The target was a DUF6455 domain-containing protein from Yoonia sediminilitoris, possibly just one domain of it. The binder, a 126-residue nanobody, met it at a mostly helical site.

Target sequence: MKPMGEPRKHYWQVLKMANATGTPLQAAFEDGDLGSADFADLITKCQRCPQPEKCSVILDRVRKLPDTPDFCPNRETYARLRRQA

Starting nanobody: QVQLVESGGGLVQAGGSLRLSCAVSGRIPISLIIGWFRQAPGKEREFVAGIAWPVGISYVADSAKGRFTISRDNAKNSVYLQMDSLKPEDTALYYCAANTSSYDEARDRWVDYDYWGQGTQVTVSS

Predicted complex (target, then binder):
């Protein structure tokens, strides 16, 4: 069983992945489309990521991605937020 | 453009408690971290506790664990440092500070605080 990742690290991983995929987290938060509980859920899911090291390597090497990696547990949420924007 | 105003410092006897407040105003980014730091005369400034504003994820330095608690109040746009079981060694000027940009993965800590308050004095008498 993989241990859960650190919350402080995964807070930044969520922000970095959203920025890399063009997901408008700041705007969604300001507009009420992403509440504090919803944001906390993104972090909790990211802490349970099956490939956290792969995610870190990707985000260290590129600043933009055409889409969220398939292994990312938040993939569907990021896609939804982009569509709603 | 985050603005910070500290309050709540004062004189207290050893074993007592104080609650420091940091009022946060301006446009609040989702990356906002509020940290408390302290500096005693002749010593380097040290991190005490921090909190990720949007989600309430917090971290307390080892020197303060078990005695200090950091929290936020969304309705009042404020961050609090509850200091219990105070010791003379806790006497210092306490600052709140804002970080909107940086996390040091190697050290597992929030770094590069960009804005600082003027500080509030805490004095713990024996």
């Amino acid at each position: 069983m993989k241990p859960m990742g650190e919350p402080r690290k995964h807070y930044w991983q969520v922000l970095k992945m959203a920025n890399a995929t063009g997901t408008p987290l700041q705007a969604a938060f300001e507009d009420g489309d992403l509440g504090s509980a919803d944001f906390a859920d993104l972090i909790t899911k990211c802490q349970r990521c099956p490939q956290p090291e792969k995610c870190s390597v990707i985000l260290d090497r590129v600043r933009k991605l055409p889409d969220t990696p398939d292994f990312c547990p938040n993939r569907e949420t990021y896609a939804r937020l982009r569509r709603q924007a | 453009q985050v603005q910070l105003v500290e309050s709540g410092g004062g004189l207290v006897q050893a074993g007592g408690s104080l609650r420091l407040s940091c009022a946060v105003s301006g446009r609040i980014p989702i990356s906002l971290i509020i940290g408390w730091f302290r500096q005693a005369p002749g010593k380097e400034r040290e991190f005490v506790a921090g909190i990720a504003w949007p989600v309430g994820i917090s971290y307390v330095a080892d020197s303060a664990k078990g005695r200090f608690t950091i929290s936020r109040d969304n309705a009042k746009n404020s961050v609090y440092l509850q200091m219990d079981s105070l010791k003379p060694e806790d006497t210092a000027l306490y600052y709140c500070a804002a970080n909107t940009s940086s996390y040091d993965e190697a050290r597992d800590r929030w770094v590069d605080y960009d804005y600082w308050g003027q500080g509030t004095q805490v004095t713990v008498s024996s």

The site combined a hydrophobic patch (target Y11, L15, L25, F29, F39 and I43), facing the binder's CDR1 and CDR2 loops, with R8 and W12, facing CDR3. Numbering runs sequentially along each chain, not by an antibody scheme. All structures and effects here were computed, and none was confirmed by experiment. Each mutant was compared with the baseline, the best design up to that point.

S31M, V55D and Y103W together were predicted to weaken binding. No reliable pose emerged, so the new contacts are unknown. Binder V55 had nestled among target Y11, F39, A40 and I43, where burying a charge would plausibly be costly, but the mutations cannot be judged separately.

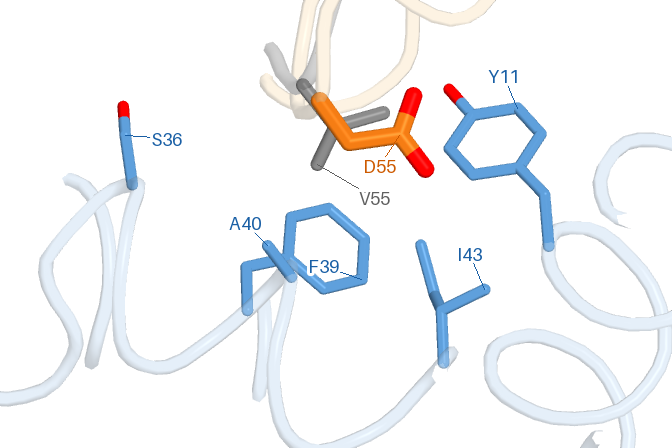
V55D, overlaid on the earlier pose near target Y11, F39, A40 and I43, with the old side chain gray, the new one orange and target residues blue. These views use one predicted model apiece and draw its polar contacts as dashes; a bond that most other predictions lack is treated as absent in the text.

P29L in CDR1 was predicted to strengthen binding greatly, and became the baseline. Proline and leucine both only grazed target Q26, so the contacts do not explain the gain. Removing proline's backbone constraint may have let the loop settle better.

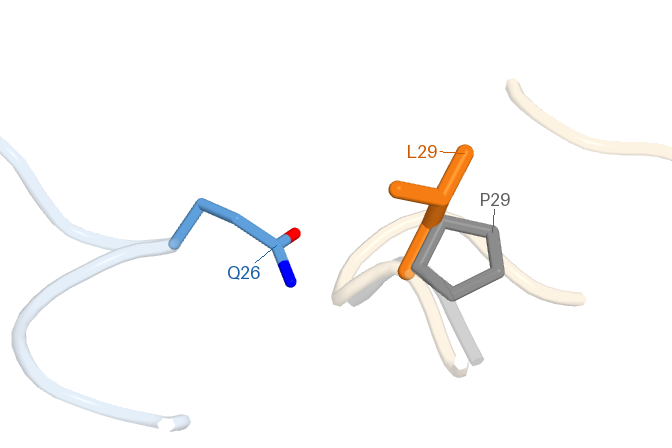
P29L beside target Q26.

Combining S31N, P54V and R109F gave stronger predicted binding, and all three were carried forward. Binder N31 made a backbone hydrogen bond to target Y11 and rested against L15, both of which serine had only brushed. V54 gave up proline's backbone hydrogen bond to target S36 but lay against F29, S36 and F39. In CDR3, F109 covered target R8 and W12, perhaps better partners for an aromatic ring than for another positive charge.

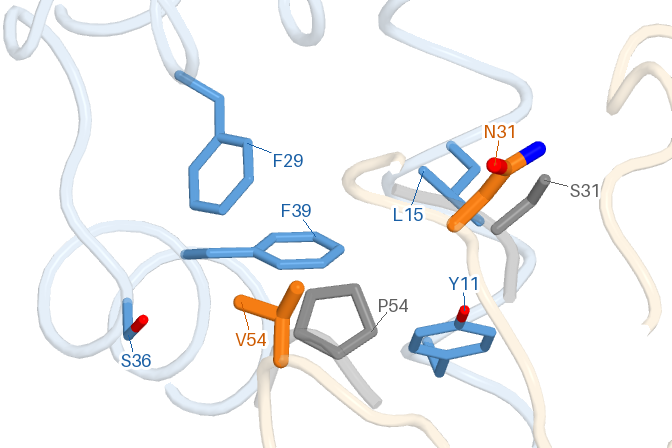
P54V and S31N with target Y11, L15, F29, S36 and F39.

The mutant with R27H, I57Y and D104L was predicted to bind far more weakly. Binder position 27 traded its salt bridge with target E30 for a hydrogen bond, Y57 lost isoleucine's contact with R8, and L104 settled against N19. Either loss could have mattered.

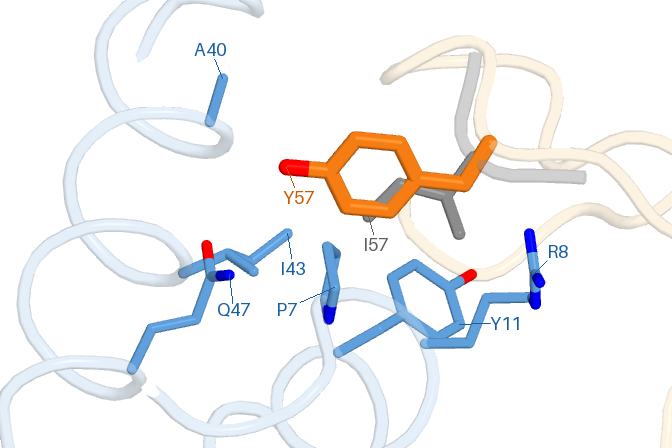
I57Y among target P7, R8, Y11, A40, I43 and Q47.

Y113F weakened predicted binding. Neither version of this CDR3 residue touched the target consistently, although binder F109 lost its contact with target R8. The missing hydroxyl may have acted indirectly, through loop shape.

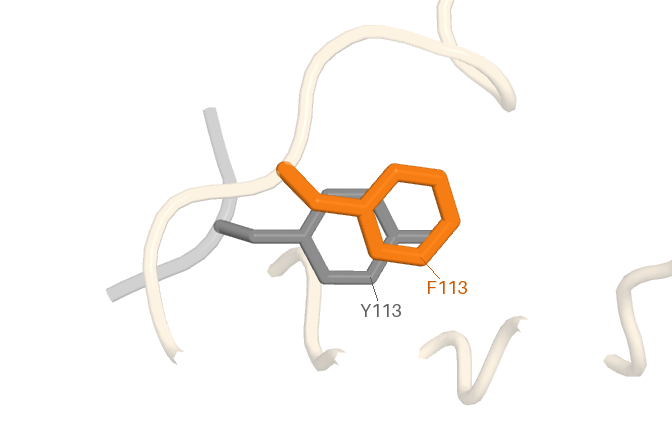
Y113F, with no target residue close enough to draw.

A large loss of predicted binding followed I33V, V54P and F109R. The shorter V33 left target W12 and only skimmed Y11. P54 regained its hydrogen bond to S36, while R109 lost the ring's contact with W12 and scarcely reached R8. Two of these mutations were reversions, hinting that binder V54, F109 or both mattered, though I33V clouded the comparison.

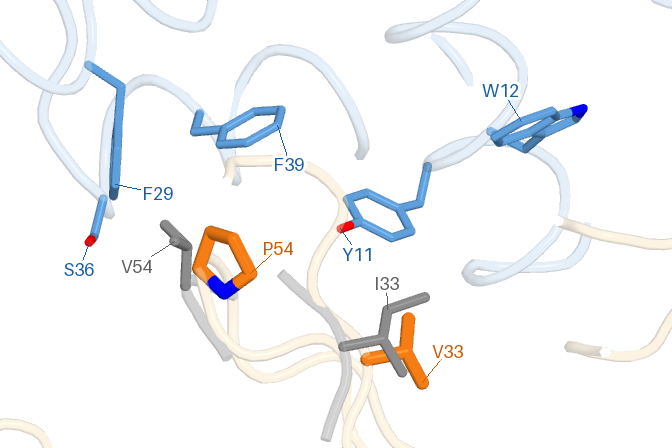
V54P and I33V with target Y11, W12, F29, S36 and F39.

Reverting with N31S left predicted binding about the same, and the baseline kept N31. Serine made the same hydrogen bond to target Y11 and the same contact with L15. A backbone bond needs no particular side chain, and the earlier three-mutation gain probably owed more to V54, F109 or both.

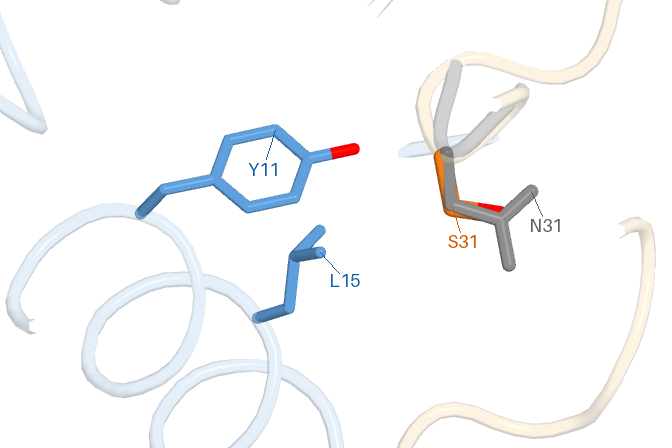
N31S beside target Y11 and L15.

I30G was predicted to weaken binding severely. Binder I30 had fitted among target L25, Q26, F29 and F39, whereas glycine kept only the backbone hydrogen bond to Q26. Emptying this largely hydrophobic pocket was the likely cost, perhaps compounded by a floppier loop.

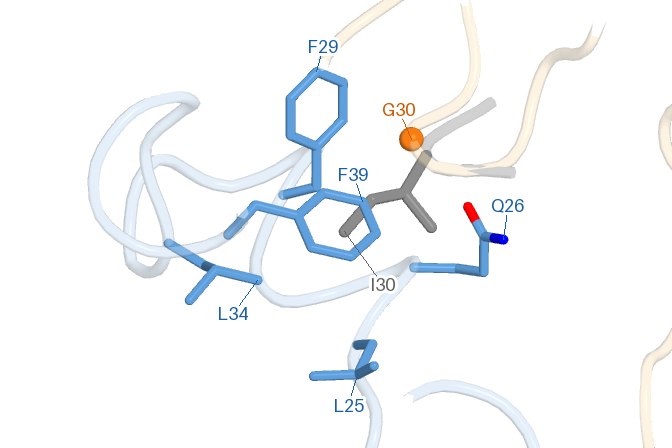
I30G among target L25, Q26, F29, L34 and F39.

S101N was predicted to strengthen binding and joined the baseline. Neither residue made a lasting contact with the target, and binder I57 actually lost its contact with target Y11. The contacts leave the gain unexplained, though an effect on CDR3 shape is possible.

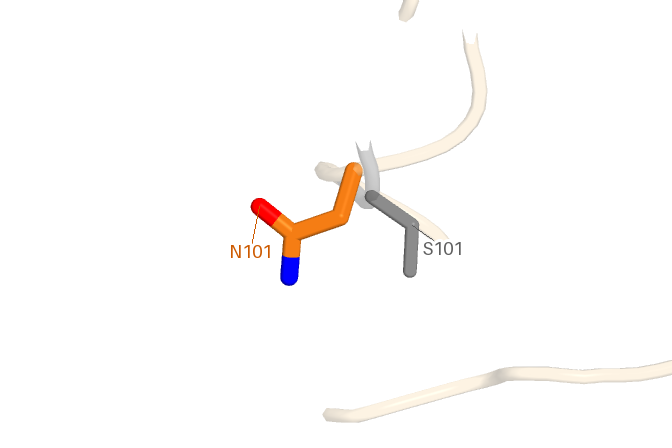
S101N, with no target residue within drawing range.

With A52P, predicted binding became much weaker. Both residues lay against target Y11, but contacts shifted nearby: binder L29 left target Q26, I33 left W12 and V54 left S36, while I30 gained Y11 and L15. Proline's rigid ring may have distorted CDR2 and displaced neighboring CDR1.

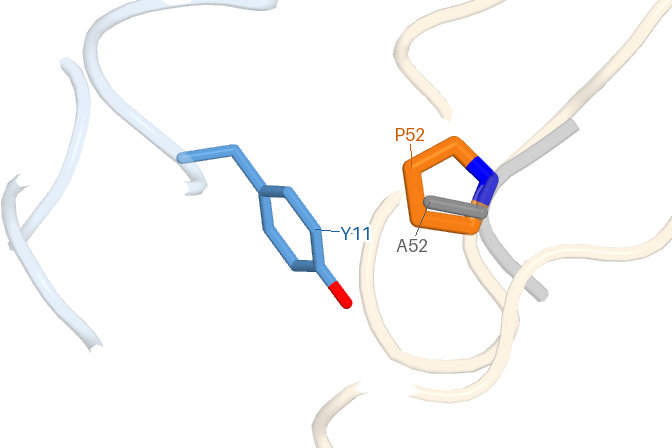
A52P against target Y11.

N31Q was predicted to weaken binding. Glutamine preserved the contacts with target Y11 and L15, but binder L29, D104 and E105 drew away from target Q26, K16 and W12, respectively. Since serine and asparagine had performed alike, the extra length may have been the problem.

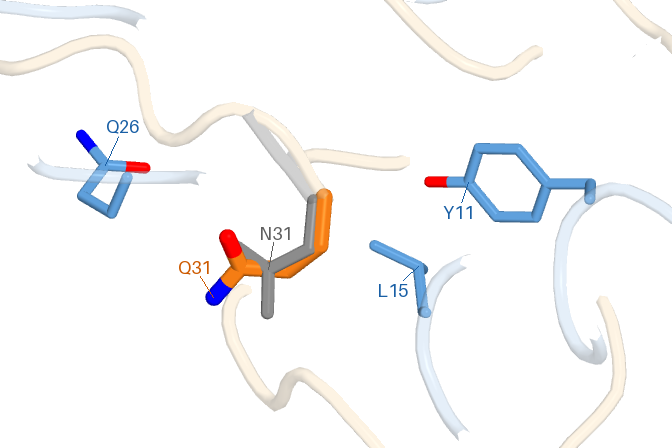
N31Q near target Y11, L15 and Q26.

Y59A made no clear difference to predicted binding and was not adopted. Alanine still touched target R8, suggesting that this CDR2 position did not need a ring.

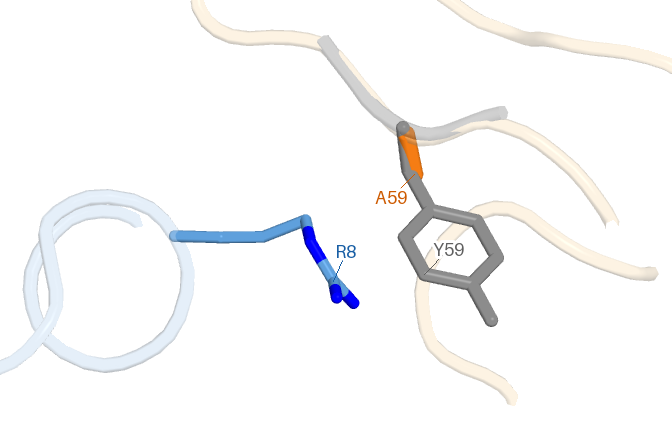
Y59A beside target R8.

Together, V55I, S58K and S102N sharply weakened predicted binding. Binder I55 kept valine's partners, target Y11, F39, A40 and I43. K58 lost serine's faint contact with R8, possibly through charge repulsion, and N102 no longer lay against W12. Other CDR3 contacts with target Y11, W12 and K16 also vanished, but no single mutation could be blamed.

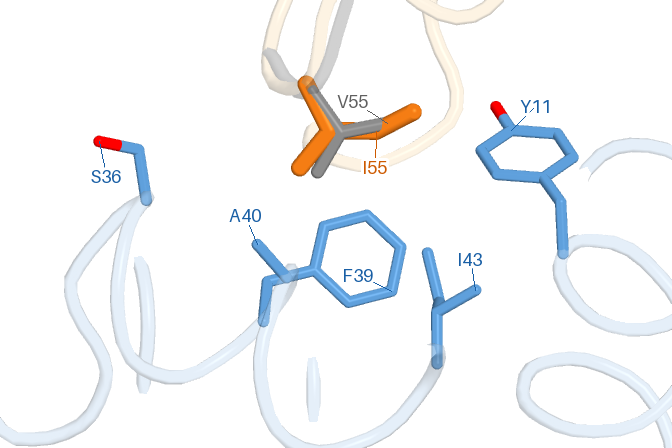
V55I among target Y11, S36, F39, A40 and I43.

L29P, I33V and F109R, made together, were predicted to weaken binding greatly. Binder P29 only grazed target Q26, V33 shifted from W12 to Y11, and R109 lost phenylalanine's hold on R8, Y11 and W12. Binder Y103 and W110 moved in against R8, apparently without compensating. The result fitted the earlier gains involving L29 and F109 without isolating either.

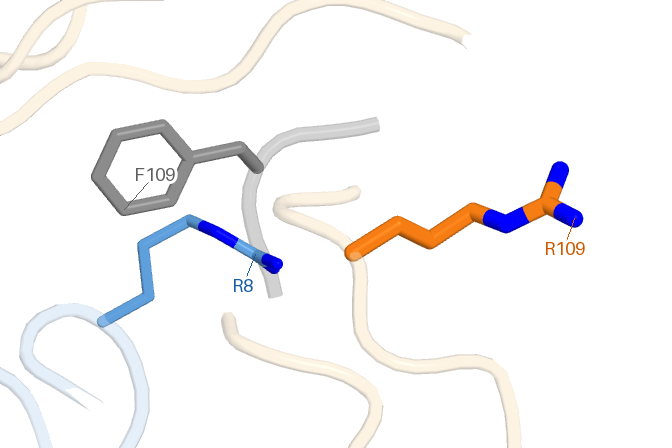
F109R near target R8, with the old binder overlaid on the new pose.

I57W lowered predicted binding steeply. Tryptophan kept target P7 and I43 but exchanged R8 for Y11, and binder V55 lost its contact with I43. Tyrosine here had also lost R8, suggesting that large rings fitted less well than a compact branched chain.

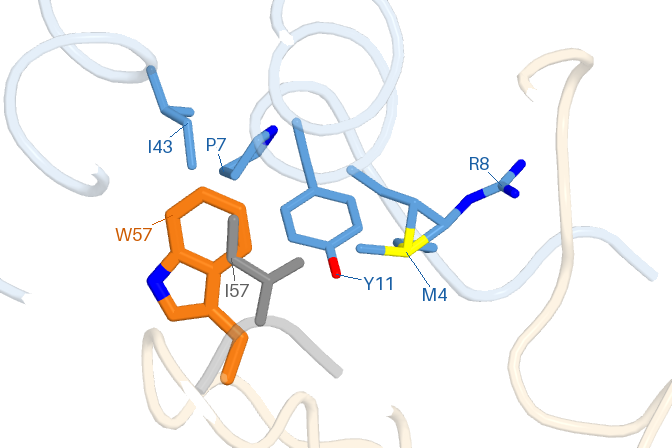
I57W among target M4, P7, R8, Y11 and I43.

Y59F was predicted to weaken binding. The ring still met target R8, but binder S102 and D108 lost their contacts with W12, and D104 left K16. Alanine also lacked the hydroxyl and had been tolerated, so that loss alone cannot explain the result.

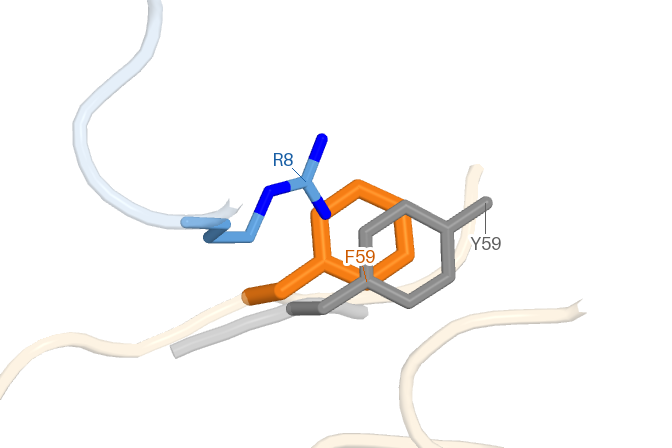
Y59F beside target R8.

The best design overall carried P29L, S31N, P54V, S101N and R109F. It had a confidently modelled interface and was predicted to bind far more strongly than the starting nanobody.

Final nanobody: QVQLVESGGGLVQAGGSLRLSCAVSGRILINLIIGWFRQAPGKEREFVAGIAWVVGISYVADSAKGRFTISRDNAKNSVYLQMDSLKPEDTALYYCAANTNSYDEARDFWVDYDYWGQGTQVTVSS

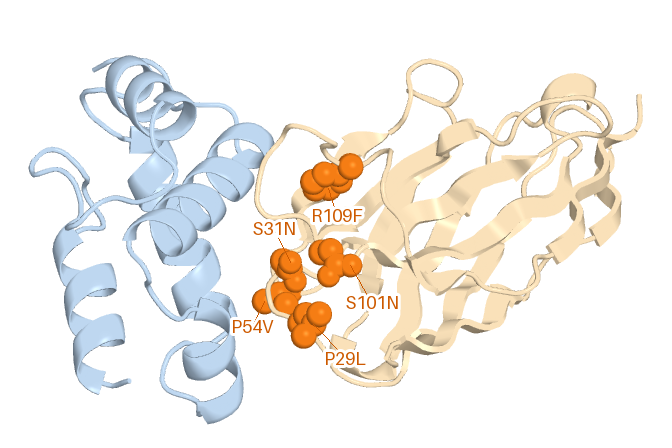
The final complex, with the target pale blue, the binder pale orange and side chains that differ from the start as orange spheres.

For this target, the predictions favor filling the hydrophobic patch with aliphatic side chains. Binder I30 belongs against target L25, F29 and F39, and I57 against P7, R8 and I43, with a small A52 beside Y11. Leucine is preferred to proline at binder position 29, and a short polar residue suffices at 31. Binder V54 and V55 around target F39, I33 against W12, and an aromatic F109 across R8, Y11 and W12 also look useful, although they were only changed in combinations.

The modelled interface pairs opposite charges too: binder R27 with target E30, D108 with R8, and E105 with K16, although E105 also lies near the like-charged D60. Away from direct contact, the predictions favor binder N101 and Y113. They argue against glycine at 30, glutamine at 31, proline at 52, large rings at 57, phenylalanine at 59 and, more tentatively, a buried charge at 55.